# An Antibody Fv on the Loops and Helix of a Major Tropism Determinant N-Terminal Domain

The target is a major tropism determinant N-terminal domain-containing protein from Eubacteriales; the binder is an antibody Fv with a heavy chain (HC) and a light chain (LC).

Target sequence: MENNKTLICIRRGTKSELKEIVLQEGELGFTTDTHELYIGSDCGNLLLSKGKRKRKNSDKEKKSEGC

Starting binder sequence: VH: QVQLQESGPGLVKPSETLSLTCTVSGGSISGRNSLWGWIRQPPGKGLEWIGSINFLGITYYNPSLKSRVTISVDTSKNQFSLKMNSMTAADTAVYYCARILIEIKSGSFQPKSTYVQYWGQGTLVTVSS VL: QSALTQPPSVSGAPGQRVAISCTGSSANIGRGGDVHWYQQLPRTAPKLLIYGNSNRASGVPDRFSGSQSGTSASLVITGLQPEDEADYFCQSSGGGPRDIVFGTGTKVTVL

This is the structural model for those sequences.
């Protein structure tokens, strides 16, 4: 049996769409309009990384208060 | 199997605030695909969605009622609640708590279906002086 | 928020077929959201009957079927039985957690 290339595509959509759902714990989601990567947690959708959003005081680190 | 039970007073005076609690048993209120909602039915009439809340406390309200409705959740008690201000005779109805499921299109964040999976037994609330 | 339109009542003899229409618009059913159906027996809470246009909920007999086309949906009961006498409500969805609109309700009478 040949080994096939496996493509892993994470869930994706707009940020406004993502705000209306809660990702499963450990599930990744990508915002196609704001280029942000999120992960589902016990506290909801946590921002892991921001794409190309260039500002002098851009969001380097954001923390929400506890759950 | 998840079960839902409404509790609260059956009689409310005009202009006062309705306060109801729904106790969830047979399952956790902390499910990610669930919303916990309130739906009402005036006697002999149809159904009206009031609002919903998820386990993180994020709320969604019927726009026609939003100004006087507050829904809250207490995950430690496996309960959620409804407060509705400024009650009138038109608000006389059976009030149901509900487990509402959201199904999302595969691979996306776009909702496909939102529907009521389980209903409580309902509690009649009469608004009378 | 506009309710979906249903006939106020339909009737049939035992064993017959009845159909309940649920009419919406391009703003609800017509924009591709799913339609769901609930059965409410006398003096009881509603119960989920059909979800996602055509999927039967657990324990629902296969004589109940649902469909959706255009701006309308339909619930069909074949082999009508006395215990099917109830109110039936459709509900549209599709715009997320706040898109819950019920139909006006249909009383099914078994003759």
């Amino acid at each position: 049996m040949e080994n096939n290339k496996t493509l892993i595509c994470i869930r994706r959509g707009t940020k406004s769409e993502l705000k209306e759902i809660v990702l499963q714990e450990g599930e990744l989601g990508f915002t196609t309009d704001t280029h942000e990567l999120y992960i589902g947690s016990d506290c909801g959708n946590l921002l892991l990384s921001k794409g190309k959003r260039k500002r002098k005081n851009s969001d380097k680190e954001k923390k929400s208060e506890g759950c | 199997q998840v079960q839902l039970q409404e509790s609260g007073p059956g009689l409310v005076k005009p202009s006062e605030t309705l306060s109801l609690t729904c106790t969830v048993s047979g399952g956790s209120i902390s499910g990610r695909n669930s919303l916990w909602g309130w739906i009402r039915q005036p006697p002999g009439k149809g159904l009206e969605w009031i609002g919903s809340i998820n386990f993180l406390g994020i709320t969604y309200y019927n726009p026609s009622l939003k100004s006087r409705v507050t829904i809250s959740v207490d995950t430690s008690k496996n309960q959620f609640s409804l407060k509705m201000n400024s009650m009138t005779a038109a608000d006389t109805a059976v009030y149901y708590c509900a487990r509402i499921l959201i199904e999302i299109k595969s691979g996306s964040f776009q909702p496909k279906s939102t529907y009521v999976q389980y209903w409580g037994q309902g509690t009649l609330v009469t608004v009378s002086s | 928020q506009s309710a979906l339109t249903q006939p106020p009542s339909v009737s049939g003899a035992p064993g017959q077929r009845v159909a309940i229409s649920c009419t919406g618009s391009s703003a609800n059913i017509g924009r591709g959201g799913d339609v769901h159906w609930y059965q409410q027996l006398p003096r009881t809470a509603p119960k989920l009957l059909i979800y996602g246009n055509s999927n039967r909920a657990s324990g629902v007999p296969d004589r109940f079927s649902g469909s959706q086309s255009g701006t309308s949906a339909s619930l069909v009961i074949t082999g009508l039985q006395p215990e099917d006498e109830a109110d039936y409500f459709c509900q549209s969805s599709g715009g997320g957690p706040r898109d819950i609109v019920f139909g006006t309700g249909t009383k099914v009478t078994v003759l």

Residues are numbered sequentially along each chain. Every structure and every outcome below was computed; nobody has measured whether any of these designs binds.

The site on the target combined a short helical stretch, E17 to E20, with strand residues G29 to T31 and the loops around R11, V22 and C43. It was chemically mixed: basic R11 and R12, acidic E17 and E20, and apolar L18, I21, V22 and F30. In the starting model, HC F109, in CDR-H3, lay among R11, R12, G13, E17, L18, I21, G29 and F30. HC F55 and L56, in CDR-H2, met V22, and LC R98, in CDR-L3, formed a salt bridge with E20.

## 1. HC R32Q

This edit replaced a long, charged side chain in CDR-H1 with a shorter, neutral one. On the starting design, R32 lay against V22, Q24 and E25 of the target, and its side chain hydrogen-bonded to the backbone of L23 and S41. Seemingly, the variant's predicted affinity for the target was about the same as that of the incumbent, here the starting design, which was kept. Q32 still touched V22 and Q24, but the contact with E25 and both hydrogen bonds were gone. Those polar contacts were perhaps worth little on balance.

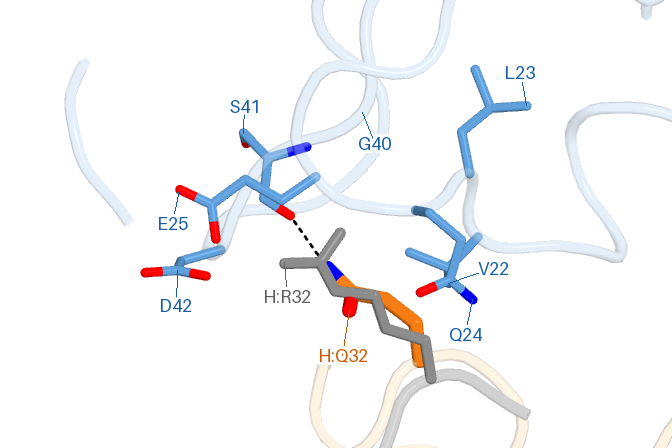
HC R32Q beside target residues V22, Q24, E25 and S41, with the old side chain in gray, the new one in orange and the target in blue. In every panel, a dashed line is a polar contact in that particular model; only those that persist from model to model count as bonds in the text.

## 2. HC I104L + Q110G

Both edits fell in CDR-H3. I104 touched I21 of the target, while Q110 hydrogen-bonded to E17 and rested against it. The predicted outcome of the pair for engagement of the target was an improvement, and the variant became the incumbent. L104 reached R11 as well as I21, whereas G110 made no lasting contact. Elsewhere, the backbone of HC K105 gained a hydrogen bond to R11 and that of F109 gained one with the backbone of R12, though the salt bridge between LC R98 and E20 dropped out of this model. The new CDR-H3 contacts may have outweighed the losses, but the two edits cannot be judged separately.

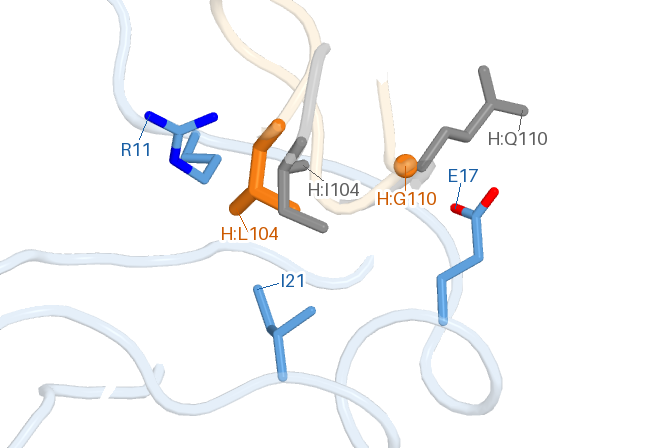
HC I104L and Q110G beside target residues R11, E17 and I21.

## 3. HC Y60F + G107S

The first edit removed a hydroxyl in CDR-H2; the second added a small polar side chain in CDR-H3. Y60 rested against E20 of the target and hydrogen-bonded to its backbone, while G107 shared a backbone-to-backbone hydrogen bond with R12. With both edits in place, binding to the target was predicted to be far weaker than for the incumbent, which stayed unchanged. The variant's placement on the target was too uncertain for its contacts to be read. Y60F removed a group able to hydrogen-bond and G107S added bulk, so either could have contributed; the pair does not say which.

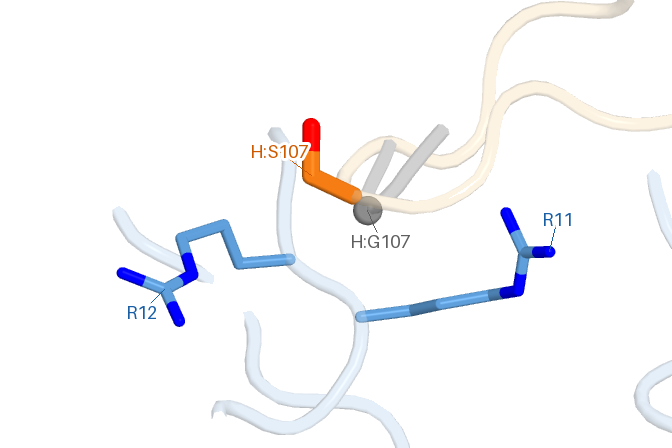
HC G107S beside target residues R11 and R12.

## 4. HC N33S

N33, in CDR-H1, hydrogen-bonded to Q24 of the target. The edit exchanged its amide for a smaller hydroxyl side chain. Provided S33 was present, the binder's hold on the target was predicted to stay about the same, and the incumbent was retained. S33 also hydrogen-bonded to Q24, which probably explains the small effect: both side chains are polar and could fill the same role.

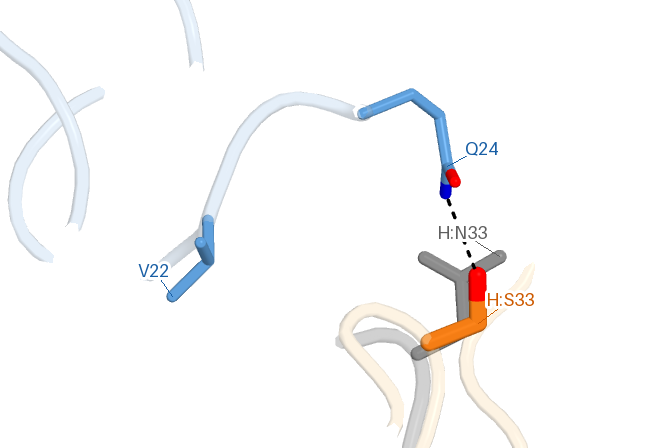
HC N33S beside target residues V22 and Q24.

## 5. HC K105G + F109L

K105 hydrogen-bonded to R11 of the target through its backbone. F109 filled the broad pocket formed by R11, R12, G13, E17, L18, I21, G29 and F30, and its backbone bonded to that of R12. Introducing the two edits was predicted to lower binding to the target, and the incumbent stood. G105 kept the bond to R11, as a backbone contact can survive loss of the side chain. L109 kept its backbone bond too, but no longer touched E17, G29 or F30. Contacts from HC R32 to V22 and from Y60 to E20 also disappeared. The smaller, non-aromatic L probably filled the pocket less well, although a share of the loss could belong to K105G.

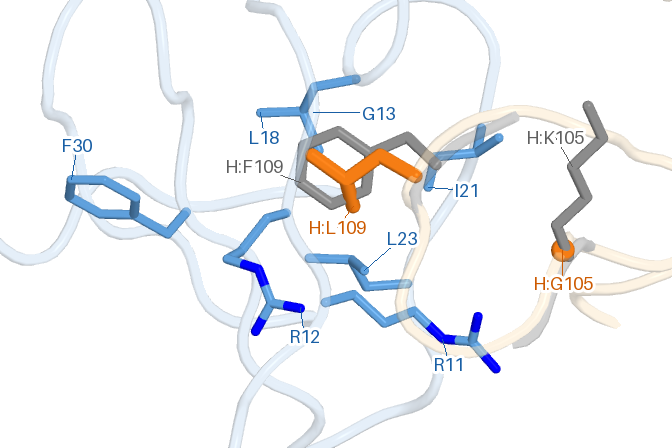
HC K105G and F109L beside target residues R11, R12, L18, I21 and F30.

## 6. HC R32G

This edit returned to position 32 and removed the side chain altogether. In the incumbent, R32 touched V22, Q24 and E25, formed a salt bridge with E25, and hydrogen-bonded to the backbone of L23 and S41. As far as binding the target goes, the edit was predicted to be beneficial, and the variant became the incumbent. G32 made only a slight contact with V22, and the hydrogen bond from HC N33 to Q24 was also lost. The contacts alone do not explain a gain that came with so many losses. They do show that a long list of polar contacts need not mark a valuable residue.

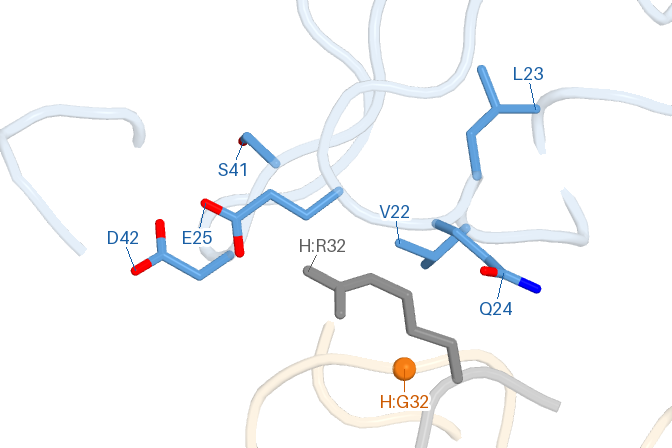
HC R32G beside target residues V22, L23, Q24, E25 and S41.

## 7. HC I58L

I58, in CDR-H2, made only a glancing contact with K19 on the target's helix. The edit kept the side chain apolar and the same size, but changed its branching. Seemingly, the variant's predicted affinity for the target was higher than the incumbent's, and it took over that role. L58 lay against E20 instead of K19. The differently branched side chain may have found a better fit beside the helix.

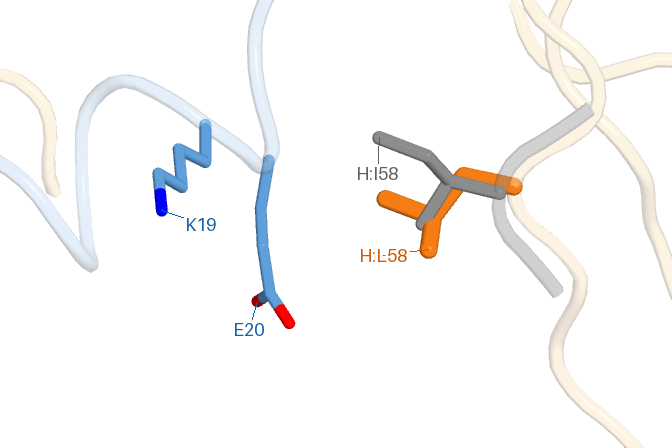
HC I58L beside target residues K19 and E20.

## 8. HC N54L + LC G33N

Neither original residue had a lasting contact with the target. N54 sat in CDR-H2, next to F55, and LC G33 sat in CDR-L1. The predicted outcome of the pair for engagement of the target was a large loss, and the incumbent was kept. The model did not settle on a dependable placement, so no new contacts can be described. The missing contacts leave the result unexplained, and the pair leaves open which edit was responsible.

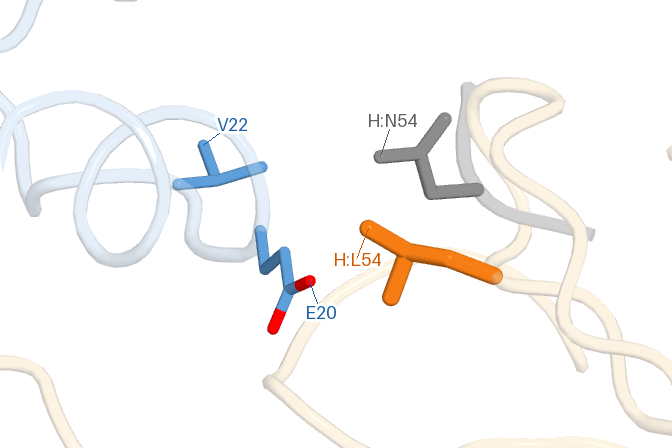
HC N54L beside target residues E20 and V22.

## 9. HC G32I + N33I

These neighboring CDR-H1 edits put two bulky apolar side chains in place of a glycine and a polar residue. G32 touched V22 of the target lightly, and N33 now hydrogen-bonded through its side chain to the backbone of V22. With both edits in place, binding to the target was predicted to be far weaker than for the incumbent, which remained. No trustworthy arrangement emerged for the variant. Isoleucine cannot make the side-chain hydrogen bond of N33, and it adds bulk at position 32; either change, or both, may have mattered.

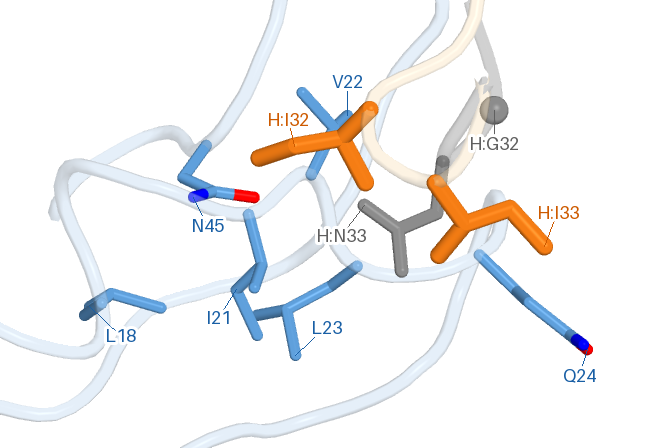
HC G32I and N33I, laid onto the earlier design's pose, beside target residues V22, L23 and Q24.

## 10. HC G107V

Here position 107 in CDR-H3 was changed alone. G107 offered the target only its backbone, in a hydrogen bond with the backbone of R12. Provided V107 was present, the binder's hold on the target was predicted to loosen, and the incumbent stayed in place. V107 kept that bond and added contacts with C9 and R12. The extra contacts did not help, perhaps because the branched side chain brought bulk to a place that suited glycine.

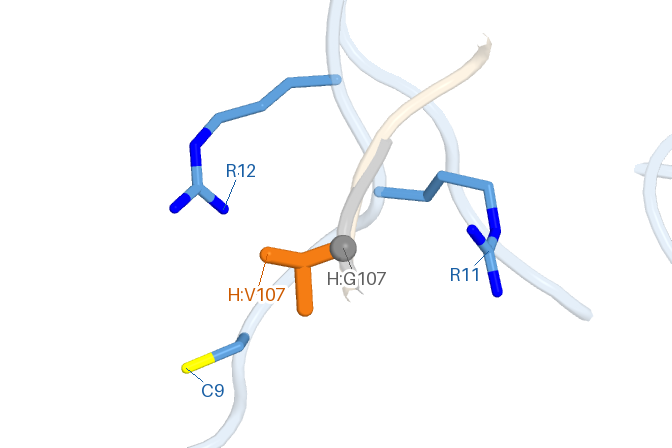
HC G107V beside target residues C9, R11 and R12.

## 11. HC N54L

This was the CDR-H2 edit from trial 8 without its light-chain partner, made on the same incumbent. N54 still had no lasting contact with the target. Introducing L54 was predicted to lower binding to the target by a large margin, so the incumbent was unchanged. Again the variant had no reliable placement. N54L was therefore enough by itself to produce a large predicted loss, while the separate effect of LC G33N remained unknown. Replacing a polar loop residue with an apolar one may have disturbed CDR-H2, but no contact demonstrates it.

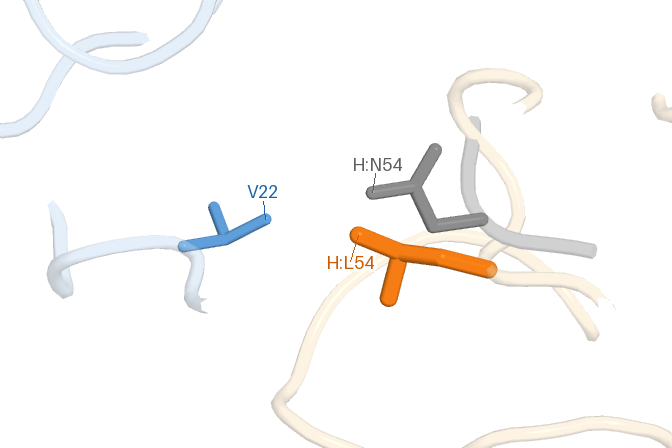
HC N54L beside target residue V22.

## 12. LC R98Y

R98, in CDR-L3, rested against E20 of the target, hydrogen-bonded to its backbone and formed a salt bridge with its acidic side chain. The edit exchanged positive charge for a neutral aromatic ring. As far as binding the target goes, it was predicted to be strongly detrimental, and the incumbent held its place. Y98 kept the hydrogen bond and the contact with E20, and also reached I21. HC L56 gained contacts with V22 and C43, and HC Y60 gained a hydrogen bond to the backbone of E20, while HC F55 lost C43 and F109 lost its backbone bond with R12. The missing charge opposite E20 is the likeliest reason.

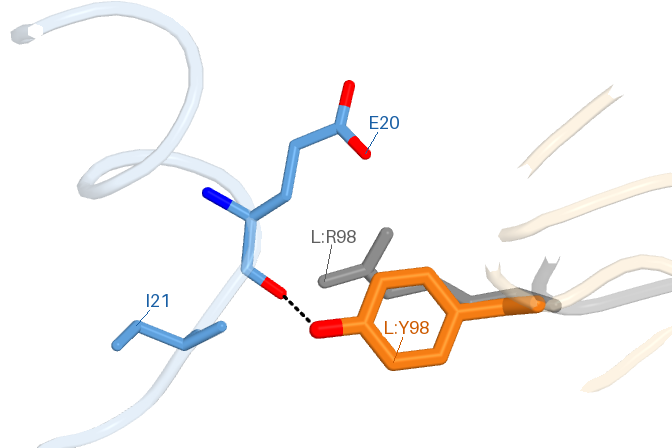
LC R98Y beside target residues E20 and I21.

## 13. HC S30R + LC R31A

S30, in CDR-H1, grazed D42 of the target; LC R31, in CDR-L1, had no lasting contact. Seemingly, the variant's predicted affinity for the target was about the same as the incumbent's, which was retained. R30 hydrogen-bonded to the backbone of D42, and HC L56 gained a contact with G44, while LC A31 remained without a partner. The added contacts brought no visible benefit, though opposing effects from the two edits cannot be excluded.

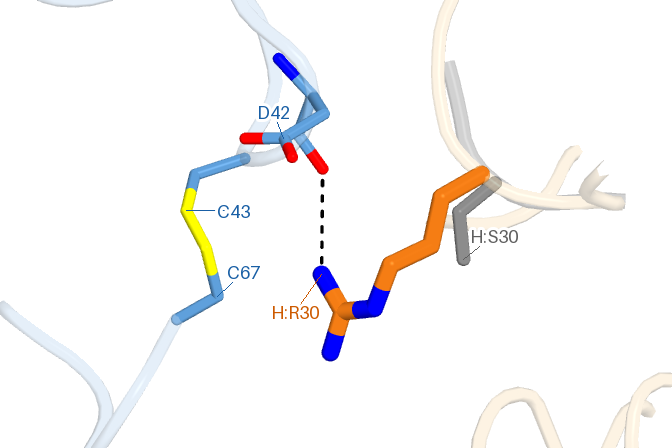
HC S30R beside target residues D42 and C43.

## 14. HC F109Y

This edit kept the aromatic ring at the center of CDR-H3 and added a hydroxyl. F109 still filled the pocket from R11 to F30 and shared a backbone bond with R12. The predicted outcome for engagement of the target was a large loss, and the incumbent was kept. Y109 held most of the pocket contacts and hydrogen-bonded to the backbone of R11 and F30, but lost its apolar contact with F30 and the backbone bond with R12. The added polar group was probably a poor match for a pocket that had suited a purely apolar ring.

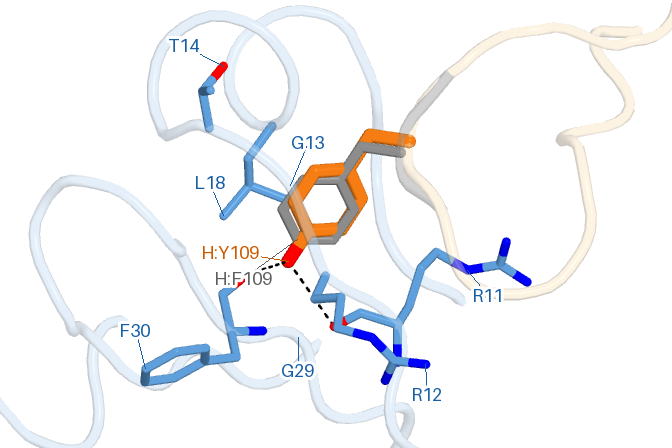
HC F109Y beside target residues R11, R12, L18, G29 and F30.

## 15. HC L56I + L58I

Both CDR-H2 edits exchanged leucine for isoleucine, and the second restored the residue present before trial 7. L56 made light contact with V22, C43 and G44 of the target; L58 lay against E20. With both edits in place, binding to the target was predicted to be weaker than for the incumbent, which was left standing. I56 rested more firmly on V22 but lost C43 and G44, and I58 made no lasting contact. HC N33 also lost its bond to the backbone of V22, and F55 its contact with C43. The altered branching probably suited this surface less well, with the two positions' shares unresolved.

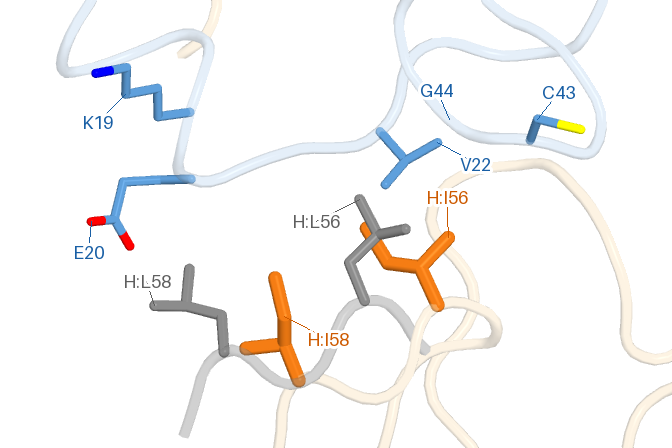
HC L56I and L58I beside target residues E20, V22, C43 and G44.

## The final design

The overall best was the variant from trial 7, carrying HC R32G, I58L, I104L and Q110G. It was predicted to bind far better than the starting design, with moderate confidence in its modelled interface.

Final binder sequence: VH: QVQLQESGPGLVKPSETLSLTCTVSGGSISGGNSLWGWIRQPPGKGLEWIGSINFLGLTYYNPSLKSRVTISVDTSKNQFSLKMNSMTAADTAVYYCARILIELKSGSFGPKSTYVQYWGQGTLVTVSS VL: QSALTQPPSVSGAPGQRVAISCTGSSANIGRGGDVHWYQQLPRTAPKLLIYGNSNRASGVPDRFSGSQSGTSASLVITGLQPEDEADYFCQSSGGGPRDIVFGTGTKVTVL

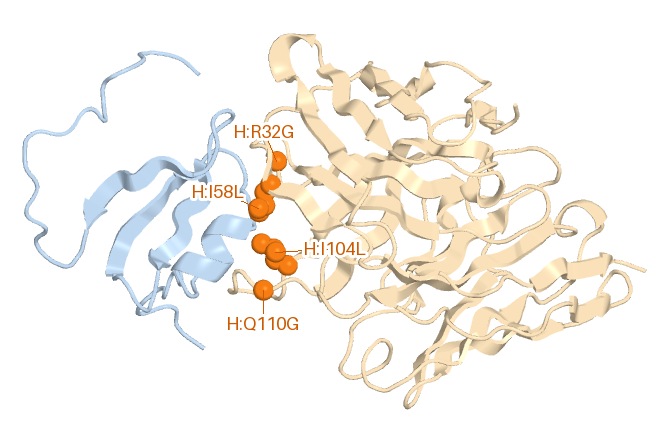
The whole final complex, with the target in pale blue, the binder in pale orange and the side chains that differ from the start as orange spheres.

## What this target wants from a binder

The predictions favored a large, purely apolar aromatic side chain at HC 109, set among R11, R12, L18, I21 and F30. Tyrosine was costly there, and leucine did poorly alongside K105G. Around it, the backbone of CDR-H3 carried much of the contact with R11 and R12. Glycine was preferred at HC 107: valine alone weakened predicted binding, and serine failed alongside Y60F. Leucine at 104 and glycine at 110 were favored only as a pair.

Opposite E20, a positive charge at LC 98 appeared important, and leucine at HC 58 looked better than isoleucine. HC Y60 also met E20, but its hydroxyl was never tested alone. Near V22, the predictions favored glycine at HC 32 and a small polar residue at HC 33, where asparagine and serine were equivalent in the one background compared. Bulky apolar residues at both positions together were strongly disfavored.

HC N54 deserves to be left alone despite having no lasting contact of its own, since leucine there was predicted to be very damaging. More broadly, the predictions advise against judging an edit by its number of contacts: R32G lost many and improved, while G107V gained some and declined.